Substitutions in a minibinder against the thioester hydrolase YbgC

Target, bacterial acyl-CoA thioester hydrolase YbgC: MKKNYTKVRVIYADTDAMGIVYHANYIRWFEIGRNELFREMGMVYADMETAGYHLPVTKVFCHYLKPARYDQVLCIESWIDCLRRASVRFEYAIWDEQRRDRLAEGYTVHACTNREGRVRRFPAFMLEKVIPYYPLSSSDPS

Starting binder, 68 residues: PTLAELGLYRTTEVFDLPGEIVVEVTAIRDRRGRTVTSSIEIDFLKLGGYTFADAMDIVDEKMRRFNQ

Modelled complex:
Amino acid sequence: MKKNYTKVRVIYADTDAMGIVYHANYIRWFEIGRNELFREMGMVYADMETAGYHLPVTKVFCHYLKPARYDQVLCIESWIDCLRRASVRFEYAIWDEQRRDRLAEGYTVHACTNREGRVRRFPAFMLEKVIPYYPLSSSDPS
Amino acid sequence: PTLAELGLYRTTEVFDLPGEIVVEVTAIRDRRGRTVTSSIEIDFLKLGGYTFADAMDIVDEKMRRFNQ
């Protein structure tokens, strides 16, 4: 299974006055990870948008296990759990730098749409990049 | 073992946000009320109503109340 690993350093803007990372920032780190996963497969996320395809999120889940702190280096692990013709589910784990402690884990679900929010199948140029690593599921979006 | 057998309990809060966004926050707490673990689930019921960035700004506001 292909997984992307991307490092980020926690900055003051990510933290409260006690140096503990705000919960929503883990979800922003999920976005970094999935964009880097696409890029690693040769699919720049912005190119889909230029072609008129959007991936609005339909569901986010984040399970917080241990707090991240200012100046800590984190490792974002990202992969696709389920790829469908018009939807995709990404999975994530956020680790310390050495990938010993899991700080958070979760998933996001996205629908492929046009600019008006109408569901569309993924374009062939995207599937050609992604299918070698993640097979299409037999089910299309519910 | 059950949460009660471990001296733990679950709390859940649900927020209906503008743009047909539903946020559910769950915490597992010890008997002193300290958070052991927590989770957030966000459902975006209207496709194309908000960008991810806009949705995260709303979530940031609501989640600040659960920080520490």
């Amino acid at each position: 299974m292909k997984k992307n690993y991307t490092k980020v350093r926690v900055i003051y803007a990510d933290t409260d006055a006690m140096g503990i990372v705000y919960h929503a920032n883990y979800i922003r780190w999920f976005e970094i990870g999935r964009n880097e996963l696409f890029r690693e497969m040769g699919m720049v996320y912005a190119d889909m948008e230029t072609a008129g395809y959007h991936l609005p999120v339909t569901k986010v889940f984040c399970h917080y296990l241990k707090p991240a702190r200012y100046d800590q280096v984190l490792c974002i692990e990202s992969w696709i759990d389920c790829l469908r013709r018009a939807s995709v589910r990404f999975e994530y784990a956020i680790w310390d730098e050495q990938r010993r402690d899991r700080l958070a884990e979760g998933y996001t679900v996205h629908a492929c749409t046009n600019r008006e929010g109408r569901v569309r199948r993924f374009p062939a140029f995207m599937l050609e990049k992604v299918i070698p690593y993640y097979p299409l599921s037999s089910s299309d979006p519910s | 073992p059950t949460l009660a057998e471990l001296g733990l309990y679950r709390t859940t809060e649900v927020f209906d946000l503008p743009g047909e966004i539903v946020v559910e926050v769950t915490a597992i707490r010890d008997r002193r009320g300290r958070t052991v673990t927590s989770s957030i689930e966000i459902d975006f019921l209207k496709l194309g109503g908000y960008t991810f960035a806009d949705a995260m700004d709303i979530v940031d506001e609501k989640m600040r109340r659960f920080n520490q």

The site combines a target strand, running through Thr58 to Tyr64, with a target helix carrying His23, Ala24, Ile27 and Arg28. The binder's third strand pairs with the former through backbone hydrogen bonds from Ser38, Ile40, Ile42 and Phe44, and the binder's helix lies against the latter. All structures and binding changes here are computed, and none is measured at the bench. Each step modifies the best design so far, called the reference, and is compared with it.

Step 1. The Asp57→Ala variant probably binds the target about as well as the starting design, by prediction. The substitution removes a salt bridge from the binder's helix to target Arg28, and alanine makes no lasting contact. Binder Asn67 gains a hydrogen bond to target His23. The bridge appears dispensable or compensated, and the reference is unchanged.

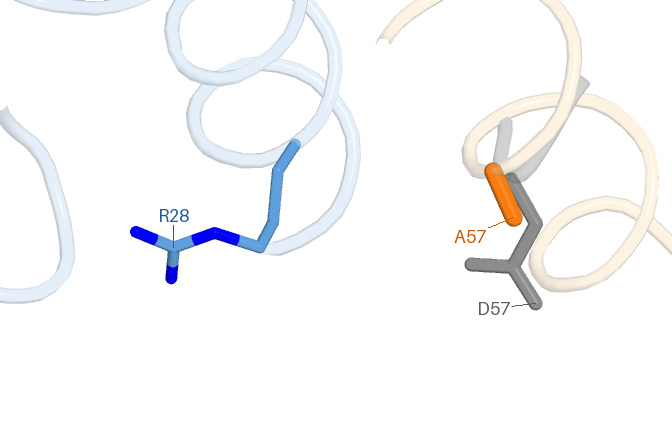
Asp57→Ala near target Arg28, with the old side chain in gray, the new one in orange and target residues in blue. Throughout, dashed lines are the polar contacts of just the one model drawn; the text goes by what most predictions agree on, which may be fewer bonds.

Step 2. Variant Ile40→Leu behaves in the prediction as an improved binder. This strand position keeps its backbone hydrogen bond to target Cys62 but stops packing against Cys62 and Tyr64. Binder Asn67 gains a hydrogen bond to target His23, while binder Phe52, Met56 and Asp57 each give up a contact. These changes do not readily explain the gain. Leu40 enters the reference.

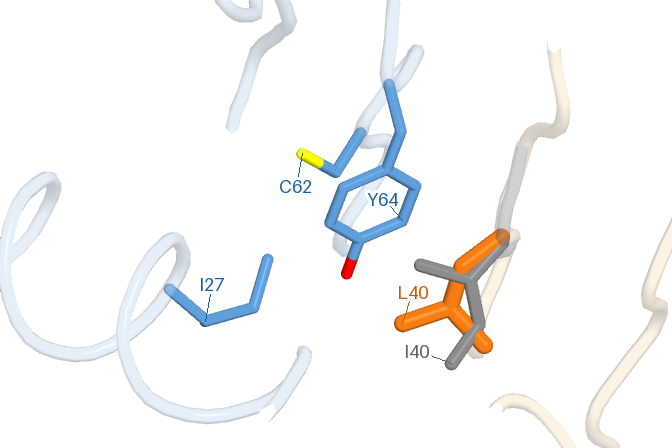
Ile40→Leu with target Ile27, Cys62 and Tyr64.

Step 3. Asp43→Asn, compared with the reference, produces tighter predicted binding. The strand residue exchanges its salt bridge with target Lys59 for simple packing against it. Binder Glu41 gains a hydrogen bond to target Tyr107, and binder Phe52 reaches target Glu31 and Arg34, although Leu47 and Asp60 of the binder lose contacts. Glu41 already pairs with Lys59, so a second acid may be unnecessary. Asn43 is carried forward.

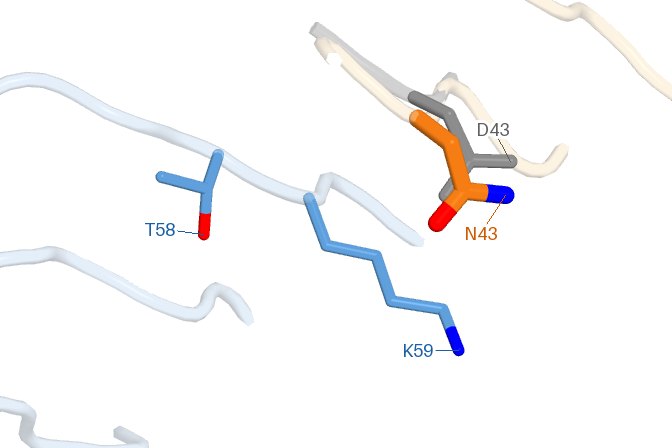
Asp43→Asn with target Thr58 and Lys59.

Step 4. Against the target, Glu41→Gly makes for a worse predicted binder. Glutamate on this strand packs and forms a salt bridge with target Lys59, and hydrogen bonds to target Tyr107. Glycine only grazes target Val60 and Phe61, and binder Phe52 also loses packing. The missing side chain and glycine's poor strand propensity could both contribute. Glu41 is retained.

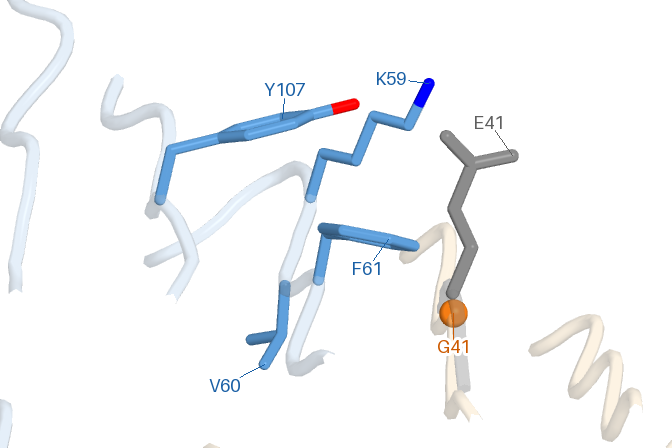
Glu41→Gly with target Lys59, Val60, Phe61 and Tyr107.

Step 5. According to the prediction, the Leu47→Trp variant binds the target far worse than the reference. Leucine, in a binder loop, lightly touches target Thr58, Ala111, Gly117 and Val119. Tryptophan lies against target Pro56 and Val57 instead, while binder Glu41 loses target Tyr107 and binder Phe52 loses target Glu31 and Arg34. The large ring may fit only at its neighbors' expense. Leu47 stays.

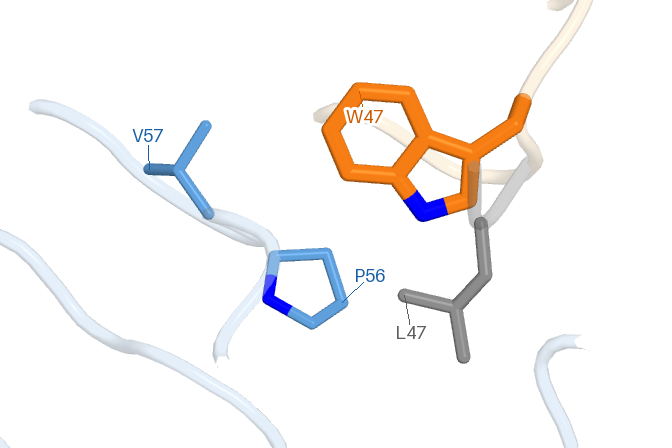
Leu47→Trp with target Pro56 and Val57, the old binder superposed on the new pose.

Step 6. Should Glu41→Val/Phe44→Leu be adopted, the target is expected to be held much more weakly. Val41 lacks the glutamate's bonds to target Lys59 and Tyr107 and scarcely meets the target strand. Leu44 preserves the packing on target Val57 and Thr58 and the backbone bond to Thr58. Binder Ser39 and Asn43 lose packing, suggesting a looser strand, but this step cannot apportion the loss. Neither substitution is kept.

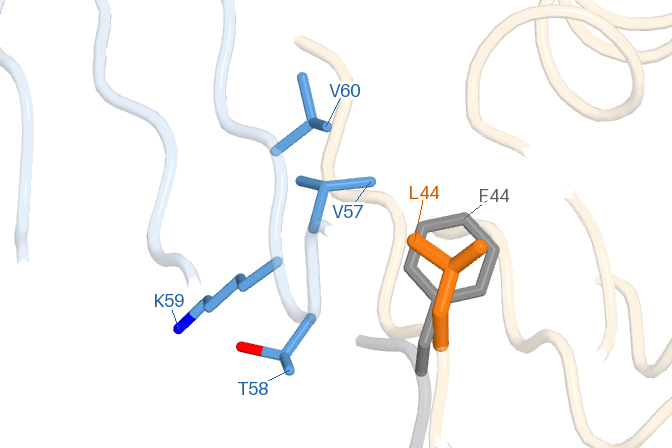
Phe44→Leu with target Val57, Thr58, Lys59 and Val60.

Step 7. The Glu41→Val/Asn43→Phe variant probably binds about as well as the reference, on the computed comparison. Val41 now packs against target Lys59 and Phe61, and Phe43 rests on Lys59 as asparagine does. Nonpolar contact along the lysine's hydrocarbon stem may replace the lost polar bonds. Val41 is thus tolerated here, so step 6 could reflect either Leu44 or the absence of Phe43. The reference stands.

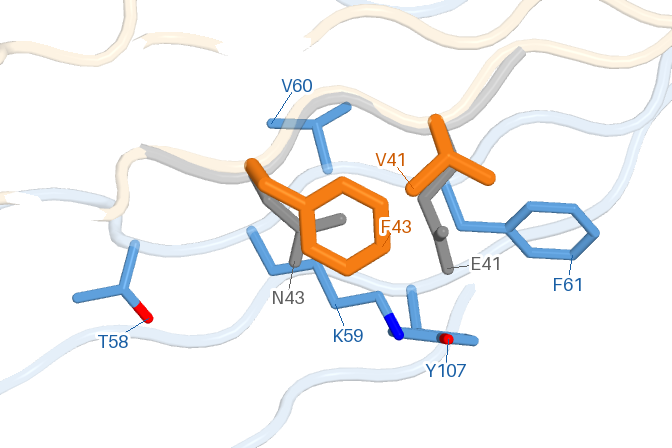
Glu41→Val/Asn43→Phe with target Lys59, Phe61 and Tyr107.

Step 8. Variant Phe52→Lys/Asp60→Glu behaves as a compromised binder in the model. Both positions are on the binder's helix. Phe52 packs among target Ile27, Glu31, Arg34, Val57, Val60 and Thr108; lysine trades this for a salt bridge to Glu31, close to the like charge of Arg34. Glu60 adds packing and hydrogen bonds around target Tyr22, His23 and Ala24. Lost aromatic packing is a plausible cost, but the two effects are not separated, and both substitutions are dropped.

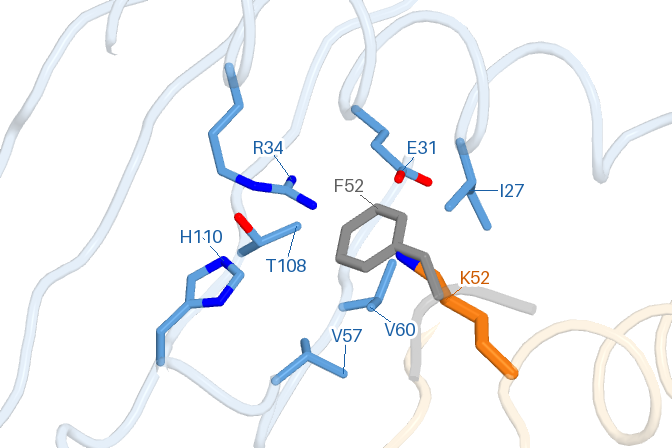
Phe52→Lys with target Ile27, Glu31, Arg34, Val57, Val60 and Thr108.

Step 9. Val59→Leu, relative to the reference, produces much looser predicted binding. Valine on the binder's helix sits against target His23, Ala24 and Ile27, whereas leucine holds no stable contact. Binder strand residues Thr37, Glu41 and Asn43 also lose contacts. The space seems suited to a short side chain, and a longer one may unsettle the wider interface. The reference keeps Val59.

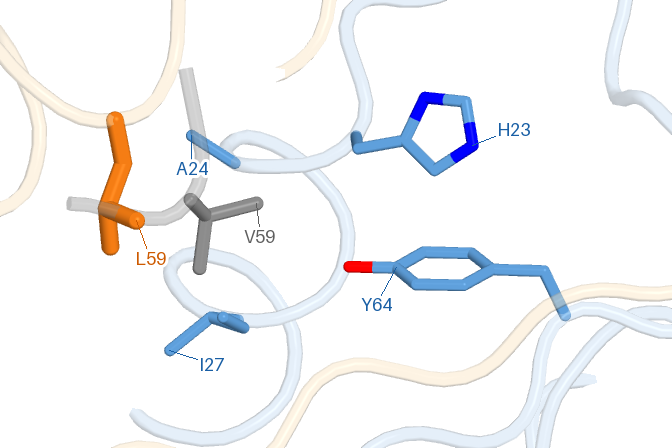
Val59→Leu with target His23, Ala24, Ile27 and Tyr64.

Step 10. Ile42→Leu/Leu47→Met makes for a worse binder against the target, as modelled. Leu42 keeps the strand's backbone bond to target Val60 and adds packing on it, and Met47 in the loop settles on target Thr58. As in step 5, binder Glu41 loses target Tyr107 and binder Phe52 loses target Glu31 and Arg34. These losses may outweigh the local gains. Neither substitution can be singled out, and neither is adopted.

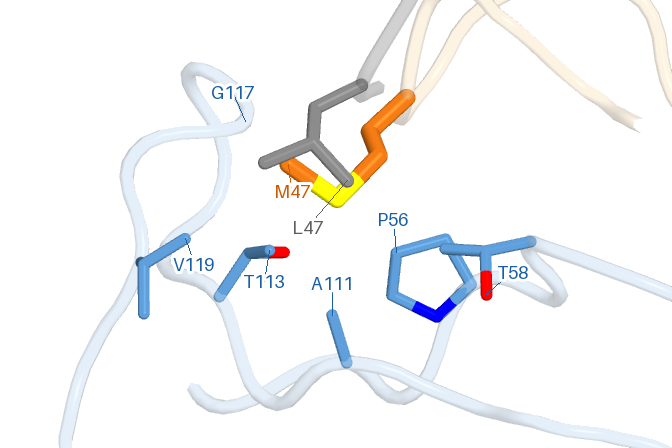
Leu47→Met with target Pro56, Thr58, Ala111, Gly117 and Val119.

Step 11. The prediction has the Asn67→Gly variant binding far worse than the reference. Asparagine, at the end of the binder's helix, packs against target His23 and hydrogen bonds to it. Glycine does neither, and binder Glu41, Asn43 and Phe52 lose contacts too. Its flexibility may also fray the helix end. Asn67 remains.

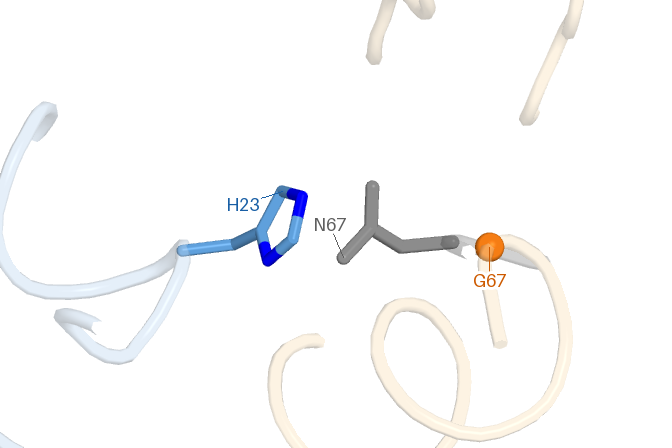
Asn67→Gly with target His23.

Step 12. Should Glu41→Arg be adopted, a weaker hold on the target is predicted. Arginine still hydrogen bonds to target Tyr107 and packs on target Phe61, but the salt bridge to target Lys59 disappears, as does binder Asn43's contact with that lysine. With steps 4 and 7, this suggests that staying in contact with Lys59 matters, by charge or by packing, and that a positive side chain is poorly suited to it. The reference is unchanged.

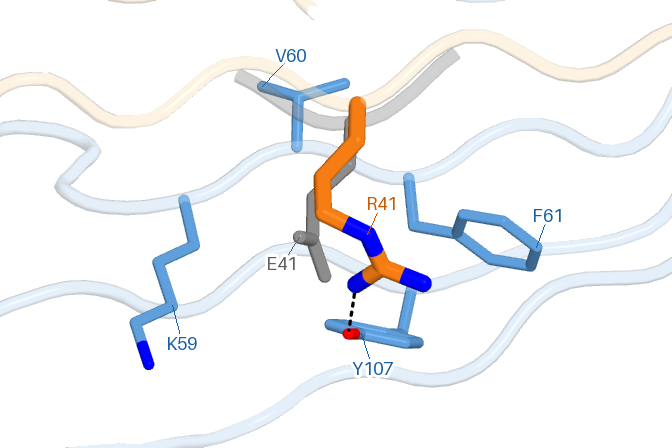
Glu41→Arg with target Lys59, Phe61 and Tyr107.

Step 13. The Asp60→Glu variant probably binds worse, according to the model. Aspartate only brushes target Tyr22 and Ala24. The longer glutamate packs on target Tyr22 and His23 and hydrogen bonds to His23 and the backbone of His23 and Ala24. However, binder Val59 loses His23, and binder Phe52 and Glu41 lose contacts, so the added bonds may displace better ones. Glu60 alone could therefore account for the decline in step 8. Asp60 stays.

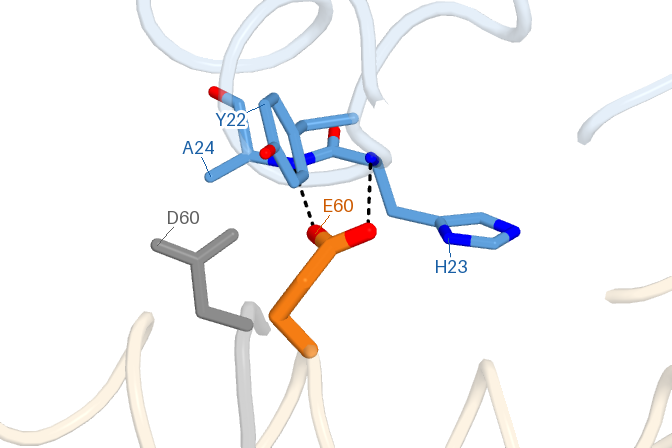
Asp60→Glu with target Tyr22, His23 and Ala24.

Step 14. Variant Asn67→Gln behaves as a compromised binder in the prediction. Glutamine still packs against target His23 but does not hydrogen bond to it, perhaps because the extra methylene misplaces the amide. Binder Glu41, Asn43 and Phe52 lose the same contacts as in step 11. The smaller penalty than with glycine is consistent with some value in the remaining packing. Asn67 is retained.

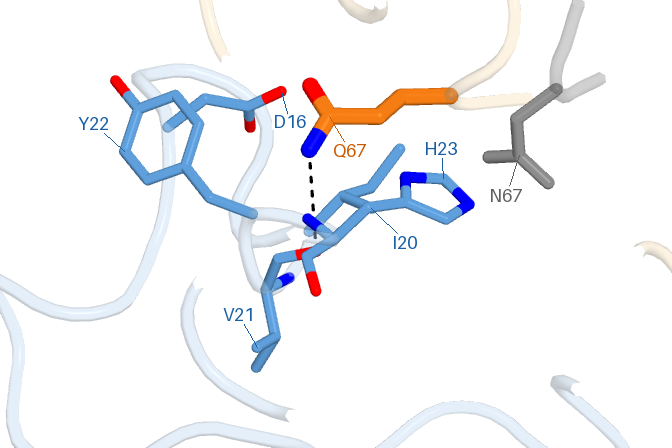
Asn67→Gln with target Tyr22 and His23.

Step 15. Leu40→Ile/Val59→Thr, compared with the reference, produces tighter computed binding. Ile40 restores the starting residue and keeps the backbone bond to target Cys62. Thr59, close to valine in shape but more polar, preserves the packing on target His23, Ala24 and Ile27. Binder Glu41 gains packing on target Phe61, and binder Leu47 on target Pro56 and Ala111. Step 2 favored Leu40 in a different background, but neither substitution is isolated here. Both enter the reference.

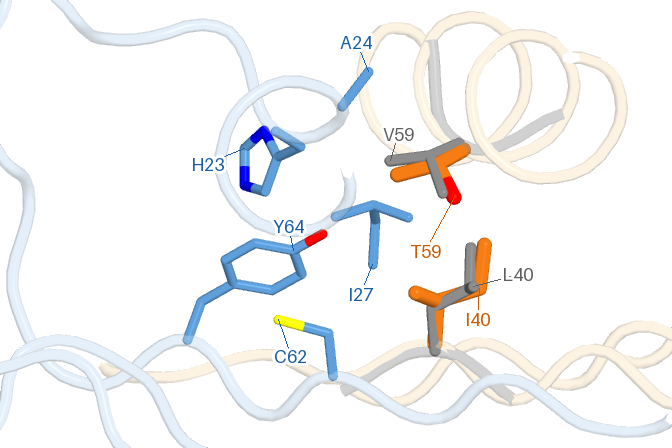
Leu40→Ile/Val59→Thr with target His23, Ala24, Ile27, Cys62 and Tyr64.

Step 16. Against the target, Asp60→Ala makes for an essentially unchanged binder, as predicted. Aspartate is marginal to target Tyr22 and Ala24, and alanine merely skims Ala24, with no changes elsewhere. Together with step 13, this suggests that the position tolerates shortening better than lengthening. The reference keeps Asp60.

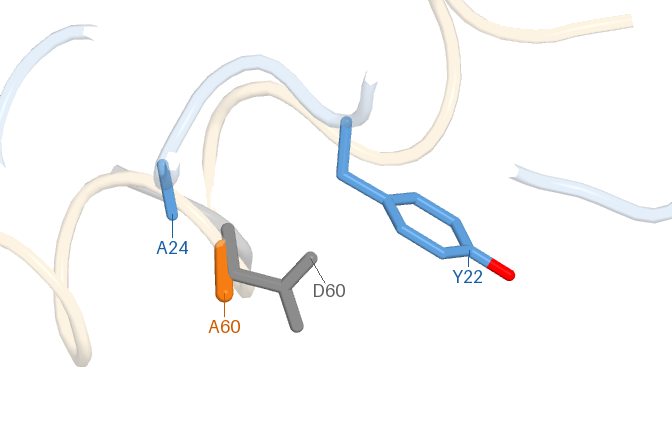
Asp60→Ala with target Tyr22 and Ala24.

Step 17. According to the prediction, the Met63→Phe variant binds much as the reference does. Both side chains pack from the binder's helix against target His23 and Tyr64, so either hydrophobic shape seems to serve. Binder Asn67 loses its hydrogen bond to His23 without evident net cost, which suggests that this bond alone does not explain steps 11 and 14. Met63 stays.

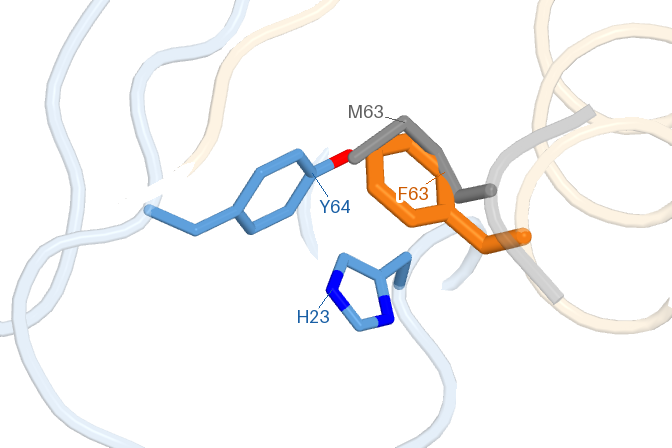
Met63→Phe with target His23 and Tyr64.

Step 18. Should Met56→Glu be adopted, the target is expected to be held far more weakly. Methionine on the binder's helix packs against target Ile27 and Arg28. Glutamate finds no stable partner, not even that arginine, and the binder shifts on the target. Binder Phe52 loses target Glu31 and Thr108, while binder Met63 and Phe66 move onto target Ala86 and Val119. A charge is probably ill suited to this nonpolar contact. Met56 is retained.

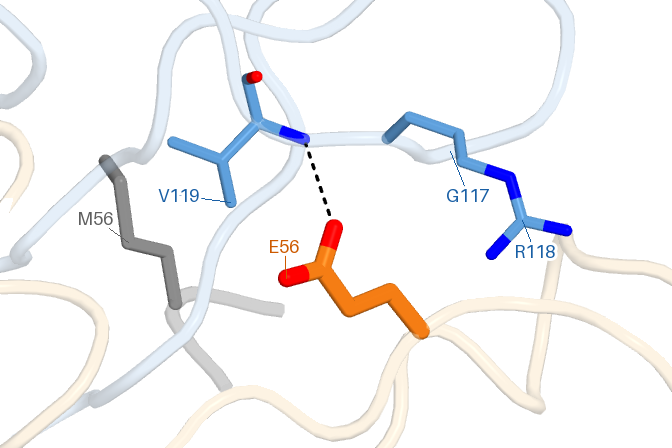
Met56→Glu with target Gly117, Arg118 and Val119, the old binder superposed on the new pose.

The best design overall is that of step 15. It differs from the start by Asp43→Asn/Val59→Thr, is predicted to bind far better, and has a confidently modelled interface.

Final binder: PTLAELGLYRTTEVFDLPGEIVVEVTAIRDRRGRTVTSSIEINFLKLGGYTFADAMDITDEKMRRFNQ

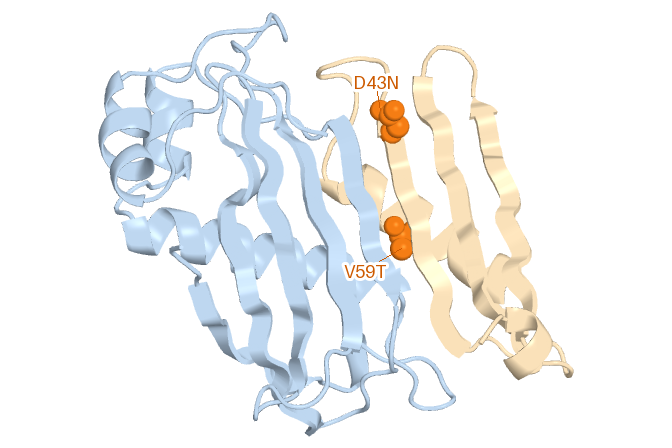
The final complex, with the target in pale blue, the binder in pale orange and side chains that differ from the start as orange spheres.

The predictions favor a binder that pairs a strand with target Thr58, Val60, Cys62 and Tyr64 through the backbone of positions 44, 42, 40 and 38. Phe44 and Ile42 are best left in place, although each is varied only in combination, and position 40 accepts isoleucine or leucine. Beside target Lys59, Glu41 with a neutral Asn43 is favored, and Val41 with Phe43 is comparable. In the loop, position 47 does best with leucine.

On the binder's helix, the predictions favor nonpolar packing around target Ile27 from Phe52 and Met56, and a short, branched threonine or valine at 59. Target His23 is best met by methionine or phenylalanine at 63 and asparagine at 67. The acids at 57 and 60 appear individually dispensable. The substitutions to avoid are glycine or arginine at 41, tryptophan at 47, glutamate at 56 or 60, leucine at 59, and glycine or glutamine at 67. Longer side chains that add local contacts often cost contacts elsewhere, so the predictions favor preserving the fit of strand and helix together.